# Reading an antibody interface with antibiotic biosynthesis monooxygenase

The starting design is an antibody Fv set against a helix, the following loop and the neighbouring strands of antibiotic biosynthesis monooxygenase from Nitrospinota. All structures and outcomes here are computed predictions, untested by experiment.

Target, possibly a single domain: MVTIGMNYKVIPRKEETFEKACNGVIEAMAGIGGHTESFLYKDVNDGQSYLIASEWSSEDAFNTFCQSDNFKKVTN

Starting design: VH: EVKLLESGGGLVKPGGSLKLSCTASGILIVNHWMSWVRQIPEKRLEWVASILILDIIYYPDSVAGRFTISRDNVRNILYLQMSSLRSEDTALYYCARGRALRYWGQGTLVTVSS VL: DIVMTQAAFSNPVTLGTSASISCRSTKSLLNSFGTNMLYWYLQKPGQSPQLLIYQAYYLFSGVPNRFSSSGSGTDFTLRISRVEAEDVGVYYCAQLVTKPRTFGGGTKLEIK

The predicted pose of the binder on its target:
Amino acid sequence: MVTIGMNYKVIPRKEETFEKACNGVIEAMAGIGGHTESFLYKDVNDGQSYLIASEWSSEDAFNTFCQSDNFKKVTN
Amino acid sequence: EVKLLESGGGLVKPGGSLKLSCTASGILIVNHWMSWVRQIPEKRLEWVASILILDIIYYPDSVAGRFTISRDNVRNILYLQMSSLRSEDTALYYCARGRALRYWGQGTLVTVSS
Amino acid sequence: DIVMTQAAFSNPVTLGTSASISCRSTKSLLNSFGTNMLYWYLQKPGQSPQLLIYQAYYLFSGVPNRFSSSGSGTDFTLRISRVEAEDVGVYYCAQLVTKPRTFGGGTKLEIK
Repeated sequence: MVTIGMNYKVIPRKEETFEKACNGVIEAMAGIGGHTESFLYKDVNDGQSYLIASEWSSEDAFNTFCQSDNFKKVTN
Repeated sequence: EVKLLESGGGLVKPGGSLKLSCTASGILIVNHWMSWVRQIPEKRLEWVASILILDIIYYPDSVAGRFTISRDNVRNILYLQMSSLRSEDTALYYCARGRALRYWGQGTLVTVSS
Repeated sequence: DIVMTQAAFSNPVTLGTSASISCRSTKSLLNSFGTNMLYWYLQKPGQSPQLLIYQAYYLFSGVPNRFSSSGSGTDFTLRISRVEAEDVGVYYCAQLVTKPRTFGGGTKLEIK
């Protein structure tokens, strides 16, 4: 089991829009093979900095997802 | 380590109300998928309520309108407010964390009887 | 609602032999990504349920590899290849493909 962290810096005044989009992406990822769970964190000291932490069954499961048509569905 | 501890169960008459609590330690419940699941003695498990990230809430029809899930992010406590209780609601109520229900508490018993 | 069906009891097994537990659903558990959203839980006597297998095939962390699961769509089987005394309990399947999430009635594993 591996955890993958992705950091994002959000454009000013787009924070709520980003959070809604993240919820949709996390919901979609939850249905992908090898995905265990994801979390959204907001930086205590910077309201425009976010971290999405995703747990996967293996690094290979995550890499396979990133190269798949399912990756396009989630990221587009 | 993640630890979930339920409390607030007891004996209540039909039509009554009860508020369950689940205290979490070792992890924050904000931004996590949290659920209540009940187990009728010697019978199957039944999902009762979930609260997701951004406080999206789901209930099955069997409890919709009677039960309310909520959380206190400052105290790190998950709640289940139950009202209009029926004998069918008699069960051991578990707090669980994760979409896959990977962490479970030990449960708190609710008995609805005359 | 998707109904999940399990037999209440497994065939009794001798320690060290294999056991199989079946689970059927009234609808396919394949989601639009091609993932079977079937989950297996074990409830040992006096304990709360614990996750064994997620998404039909993935062993949860710390679960012995003598546990496995097979099947797709509507028919799934949990297999335990070398049954130990600690495996005694009730095994539940559950689906997370659609709301409401639903559980099977549980299958009690019995040792001869």

H: marks heavy-chain residues and L: light-chain residues, while unprefixed residues belong to the target. Numbering is sequential along each chain.

The light chain cradles the target from Gly31 to Thr36, hydrogen bonding mostly to backbone, and L:Phe33 reaches toward Asn70, Lys73 and Val74. The heavy chain lies along the helix at Glu19, Ile26 and Ala30. H:Arg97 forms a salt bridge with Glu37, as does H:Arg102, which also pairs with Glu55.

Each variant is compared with the working design, the best one so far.

## L:p.Tyr54Leu

Is the L:p.Tyr54Leu variant predicted to bind less well than the starting design? Yes, weaker binding is predicted.

This framework tyrosine hydrogen bonds to Thr36. With leucine, the complex cannot be modelled reliably. Leucine lacks both the ring and the hydroxyl, so the loss of either may be responsible. Tyrosine stays.

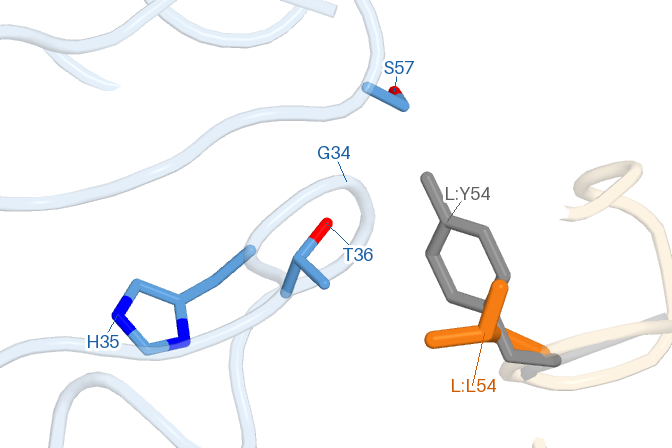
L:p.Tyr54Leu beside Gly34, His35, Thr36 and Ser57, with the old side chain gray, the new one orange and target residues blue. Each close-up shows one of several predicted models, with close polar atoms joined by dashes; only those that persist from model to model count as bonds in the text.

## H:p.Val30Ser/p.Ile53Leu/p.Ala100His

Is H:p.Val30Ser/p.Ile53Leu/p.Ala100His predicted to improve or worsen binding? It is predicted to improve it.

In CDR-H1, H:30 makes no lasting contact as valine or serine. In CDR-H2, H:Leu53 keeps isoleucine's contact with Ile26, extends to Glu27 and hydrogen bonds to it through backbone. In CDR-H3, where alanine had no stable partner, H:His100 rests against Thr36 and hydrogen bonds to the His35 backbone.

Elsewhere, H:His32 gains a hydrogen bond to Glu37 and H:Leu52 meets Glu27, while L:Phe33 leaves Ala28 and L:Tyr58 loses its bond to Gly34. The added contacts plausibly explain the gain, but no single mutation can be credited. All three enter the working design.

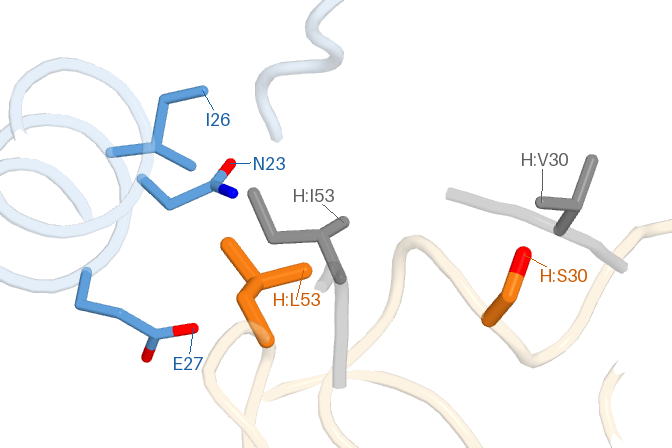
H:p.Ile53Leu and H:p.Val30Ser, shown with Asn23, Ile26 and Glu27.

## H:p.Gly98Phe

With H:p.Gly98Phe, is the binder expected to become less sticky toward the target? No, it is expected to be about equally sticky.

The CDR-H3 glycine only grazes Glu37, and phenylalanine finds no lasting partner. Nearby contacts reshuffle, with H:Leu53 leaving Ile26 for Asn23 and Leu40 and H:Asn31 reaching Tyr41. The extra bulk seems to add nothing, and glycine stays.

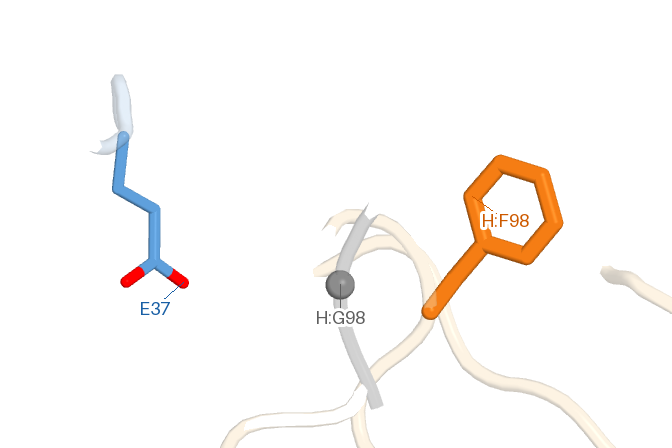
H:p.Gly98Phe near Glu37.

## H:p.Leu54Val

Say we introduce H:p.Leu54Val: gain, loss or no real change in predicted binding? No real change.

In CDR-H2, leucine lies against Asn23 on the helix. Valine keeps that contact and adds Glu19, and a few contacts appear elsewhere. A shorter hydrophobic side chain apparently serves about as well. Leucine is kept.

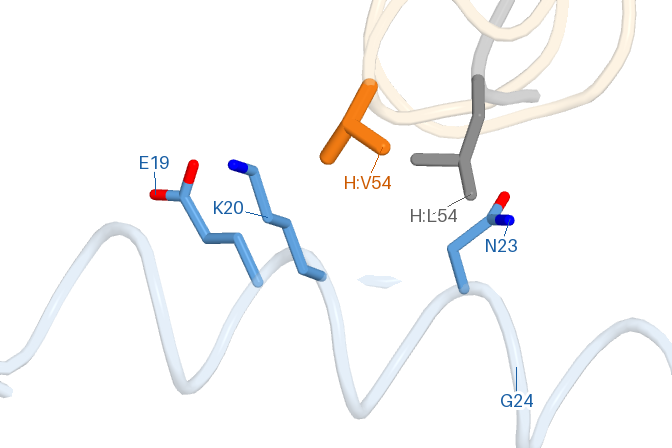
H:p.Leu54Val beside Glu19, Lys20, Asn23 and Gly24.

## H:p.Arg99Met/L:p.Tyr58Leu

Is weaker binding expected from H:p.Arg99Met/L:p.Tyr58Leu? No, comparable binding is expected.

In CDR-H3, arginine rests on Ala30 and hydrogen bonds to the Glu27 backbone. Methionine gives up that bond but touches Ala30 and His35. In CDR-L2, tyrosine covers Gly33, Gly34 and Ser57, whereas leucine only skims the last two.

Glu37 loses its links to H:His32, H:Arg97 and H:Arg102, while the heavy chain picks up Glu19, Phe39 and Tyr41. Gains may offset losses. Neither mutation is retained.

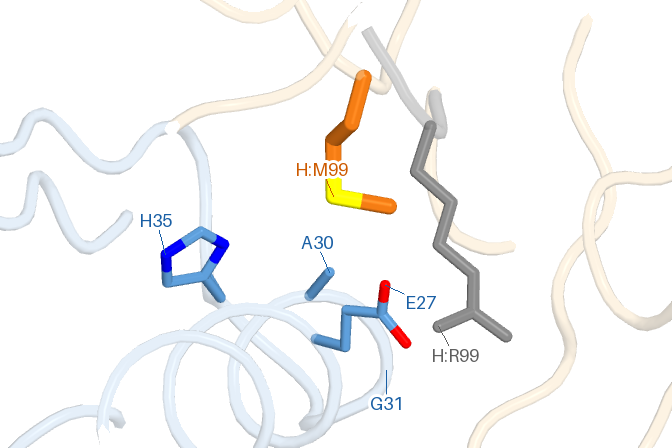
H:p.Arg99Met with Glu27, Ala30, Gly31 and His35.

## H:p.Arg99Phe

Does H:p.Arg99Phe improve or worsen modelled binding? Neither; it looks neutral.

Phenylalanine keeps the Ala30 contact but cannot make arginine's hydrogen bond. H:Asn31 gains a backbone bond with Leu40, and L:Phe33 loses its bond to Asn70. Arginine's charge therefore seems dispensable here, though the ring offers no advantage. The working design is unchanged.

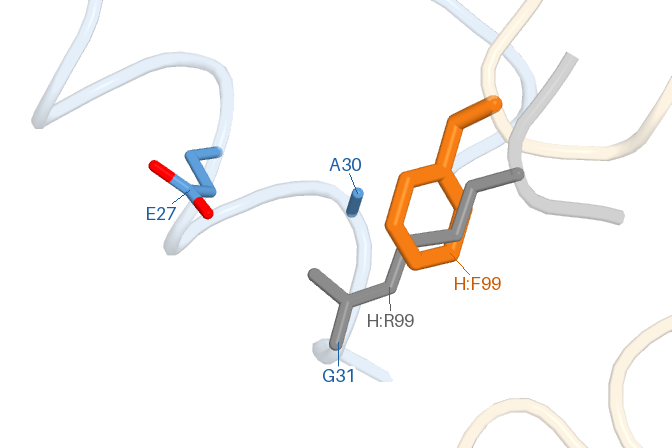
H:p.Arg99Phe beside Glu27, Ala30 and Gly31.

## H:p.Arg97His/L:p.Phe33Gly/p.Tyr58Phe

Is H:p.Arg97His/L:p.Phe33Gly/p.Tyr58Phe expected to make the binder less sticky? Yes, it is expected to be less sticky.

Beforehand, H:Arg97 pairs with Glu37, L:Phe33 contacts Gly31, Ile32 and Asn70, and L:Tyr58 covers Gly33, Gly34 and Ser57. The variant yields no trustworthy placement on the target. Histidine is shorter than arginine and mostly uncharged, glycine removes a whole ring, and phenylalanine lacks tyrosine's hydroxyl. Any of these could contribute, and all are set aside.

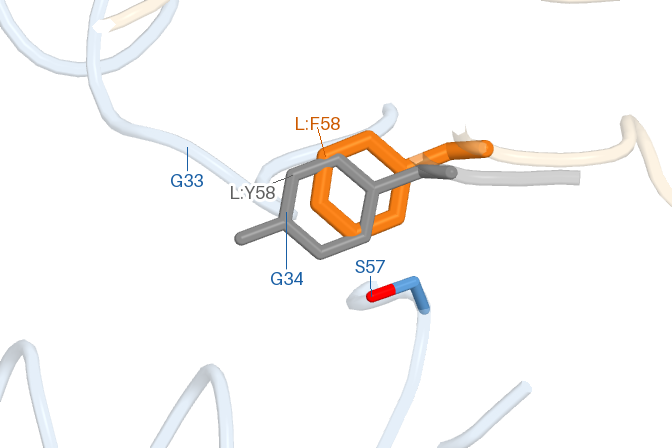
L:p.Tyr58Phe against Gly33, Gly34 and Ser57.

## L:p.Phe33His

Say we engineer L:p.Phe33His into the binder: is a gain, a loss or no real change predicted? A loss.

This CDR-L1 ring spans Gly31, Ile32 and Asn70, with a backbone hydrogen bond to Asn70. Histidine retains Gly31 and Ile32 but loses Asn70 altogether, and H:His32 releases Glu37. A smaller, more polar ring probably fills this site less well. Phenylalanine stays.

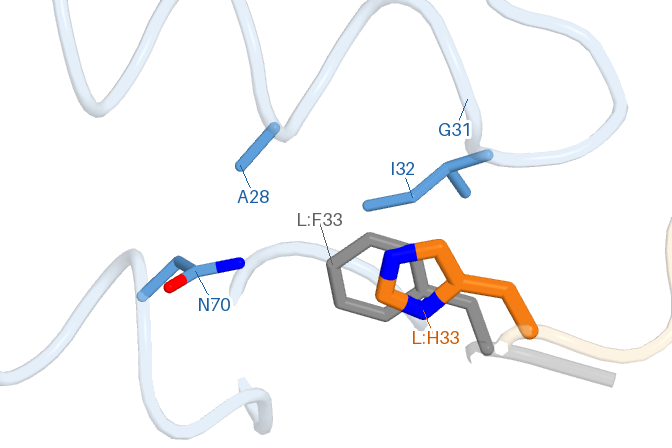
L:p.Phe33His among Ala28, Gly31, Ile32 and Asn70.

## H:p.Leu54Met

Is the H:p.Leu54Met variant expected to bind less well than the working design? No, similar binding is predicted.

Methionine lies against Asn23 just as leucine does, although the bond between H:His32 and Glu37 disappears. Together with valine, this suggests that the position tolerates varied hydrophobic shapes. Leucine remains.

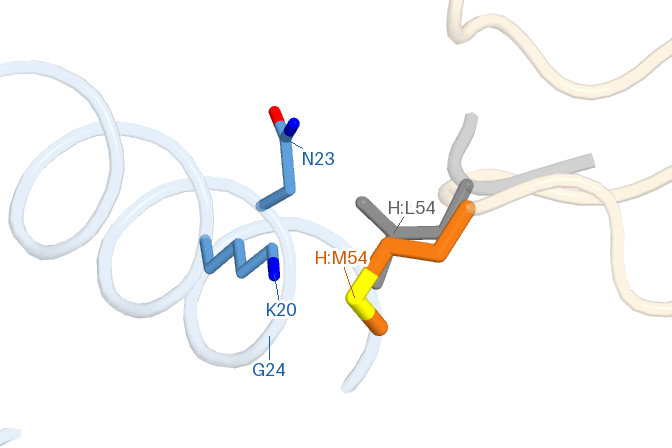
H:p.Leu54Met next to Lys20, Asn23 and Gly24.

## H:p.Leu52Lys

Is H:p.Leu52Lys predicted to strengthen or weaken binding? It is predicted to strengthen it.

In CDR-H2, leucine touches Glu27 without complementing its negative charge. Lysine preserves the contact and adds a salt bridge, the likely source of the gain. H:His32 again loses its bond to Glu37, which suggests that bond is not essential. Lysine joins the working design.

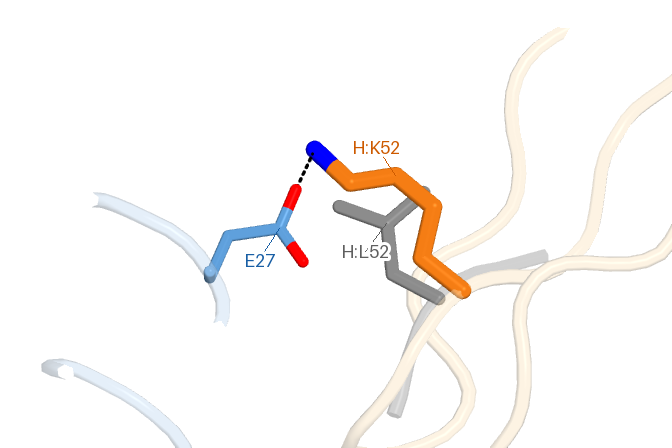
H:p.Leu52Lys beside Glu27.

## L:p.Thr35Val

With L:p.Thr35Val, does the modelled binder become less sticky? Yes, lower affinity is predicted.

The CDR-L1 threonine hydrogen bonds to the backbone of Gly31 and Gly33. Valine still touches Gly33 but cannot form those bonds, and L:Phe33 also loses its bond to Asn70. Because the two side chains are so alike in shape, the hydroxyl is probably what matters. Threonine is kept.

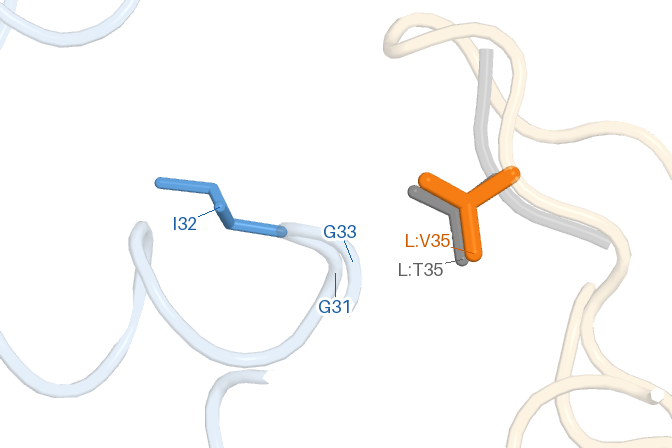
L:p.Thr35Val with Gly31, Ile32 and Gly33.

## H:p.Arg99Ser

Suppose we make H:p.Arg99Ser: gain, loss or no real change in computed binding? A gain.

In the current working design, arginine rests on Ala30 without its earlier hydrogen bond. Serine only brushes Ala30 and Thr36, and H:Trp33 loses contact with Glu27, so the contacts do not explain the improvement. A small residue may fit more easily than arginine, methionine or phenylalanine, although the last two were tried before H:Lys52 was present. Serine is carried forward.

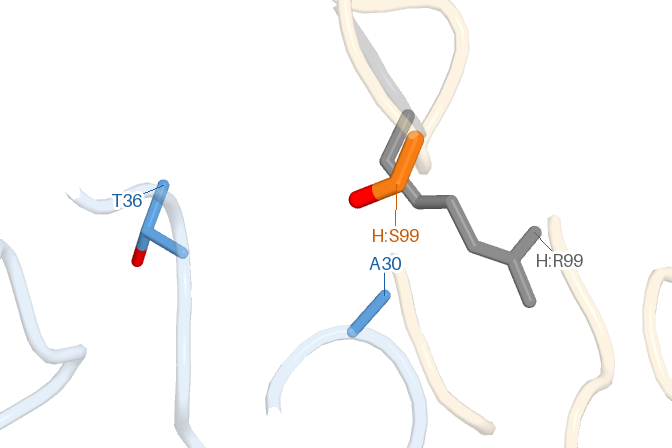
H:p.Arg99Ser near Ala30 and Thr36.

## L:p.Gln55Leu

Is the L:p.Gln55Leu variant predicted to bind less well? Yes, weaker binding is expected.

In CDR-L2, glutamine hydrogen bonds to the backbone of Ala30, Ile32 and Gly34. Leucine makes only glancing contact from Ala30 to His35. L:Tyr58 regains its bond to Gly34 but leaves Ser57, and L:Thr35 fits less closely against Gly33. The exposed backbone appears to need a polar partner, so glutamine stays.

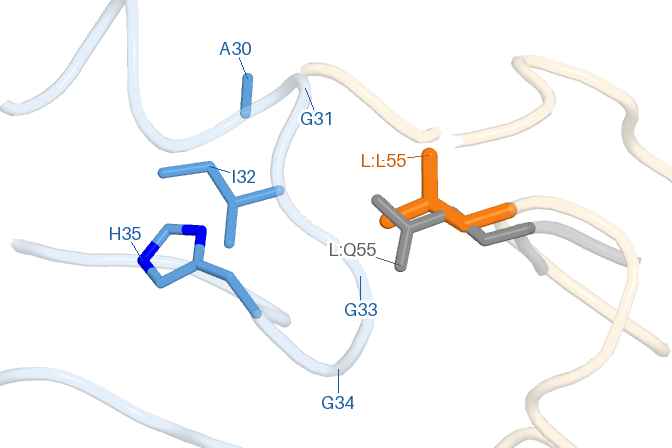
L:p.Gln55Leu facing the stretch from Ala30 to His35.

## L:p.Ser32Thr

Does L:p.Ser32Thr improve or worsen predicted binding? Neither; it appears neutral.

Serine and threonine alike make only faint contact with Lys73. At this edge of CDR-L1, an extra methyl group seems to have little to engage. Serine remains.

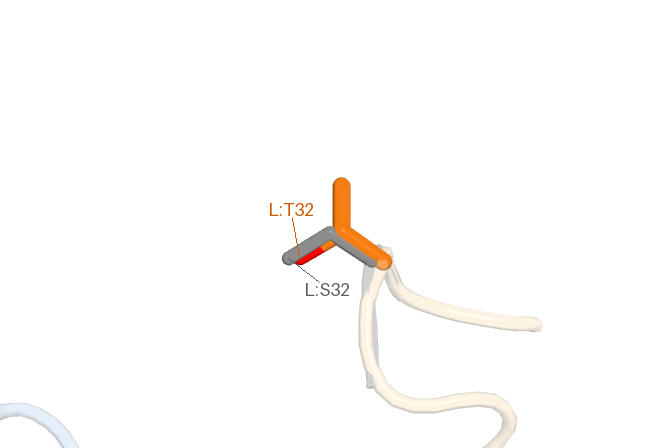
L:p.Ser32Thr, with no target residue close enough to be drawn.

## H:p.Ile56Thr/L:p.Phe60Leu

With H:p.Ile56Thr/L:p.Phe60Leu, is the binder expected to become less sticky? No, it is expected to become stickier.

In CDR-H2, isoleucine grazes Glu27, while threonine makes no lasting contact. In CDR-L2, phenylalanine and leucine both sit at the fringe of Thr36. These contacts do not account for the gain, and the two effects cannot be separated. Both mutations are adopted.

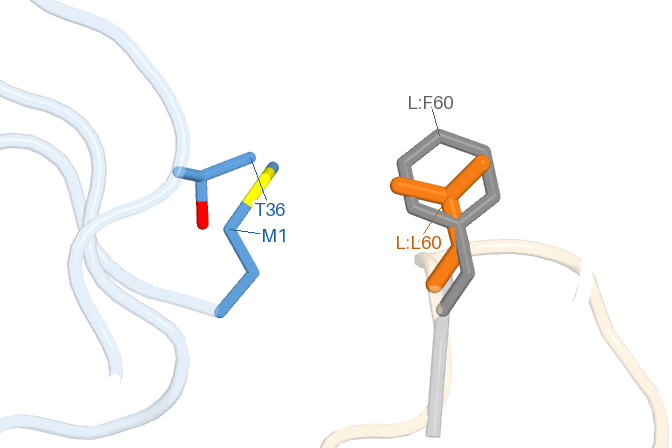
L:p.Phe60Leu with Met1 and Thr36.

## The final design

The best design overall carries H:p.Val30Ser/p.Leu52Lys/p.Ile53Leu/p.Ile56Thr/p.Arg99Ser/p.Ala100His and L:p.Phe60Leu. It is predicted to bind far better than the starting design, and its interface is modelled with confidence.

Final design: VH: EVKLLESGGGLVKPGGSLKLSCTASGILISNHWMSWVRQIPEKRLEWVASIKLLDTIYYPDSVAGRFTISRDNVRNILYLQMSSLRSEDTALYYCARGSHLRYWGQGTLVTVSS VL: DIVMTQAAFSNPVTLGTSASISCRSTKSLLNSFGTNMLYWYLQKPGQSPQLLIYQAYYLLSGVPNRFSSSGSGTDFTLRISRVEAEDVGVYYCAQLVTKPRTFGGGTKLEIK

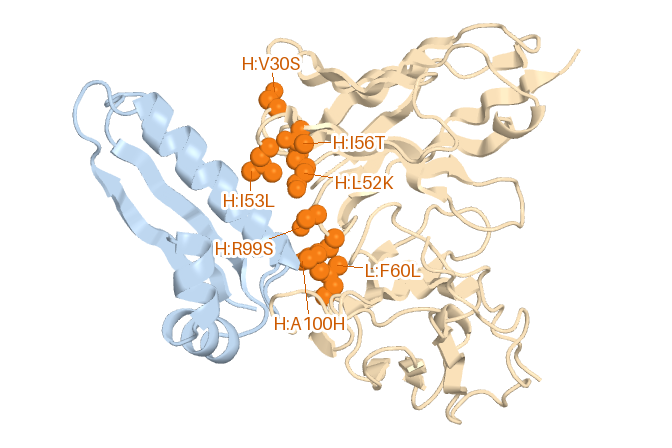
The whole final complex, with the target pale blue, the binder pale orange and side chains that differ from the start as orange spheres.

## What this target wants from a binder

The predictions favor polar partners for the stretch from Ala30 to Thr36: a hydroxyl at L:Thr35, an amide at L:Gln55 and tyrosine at L:54. They also favor a large hydrophobic ring at L:Phe33, between Ile32 and Asn70.

Along the helix, they favor lysine at H:52 beside Glu27, although the final model shows contact there without the salt bridge. Serine is preferred at H:99, and leucine, valine or methionine suits H:54. H:Leu53 and H:His100 add hydrogen bonds involving backbone, but their benefit is seen only as part of a combined variant. H:Arg97 and H:Arg102 complement the acidic patch of Glu37 and Glu55, though neither is varied alone.

The changes to avoid are aliphatic replacements at L:35, L:54 and L:55, and a smaller or more polar side chain at L:33. Extra bulk at H:98 or L:32 brings no predicted benefit.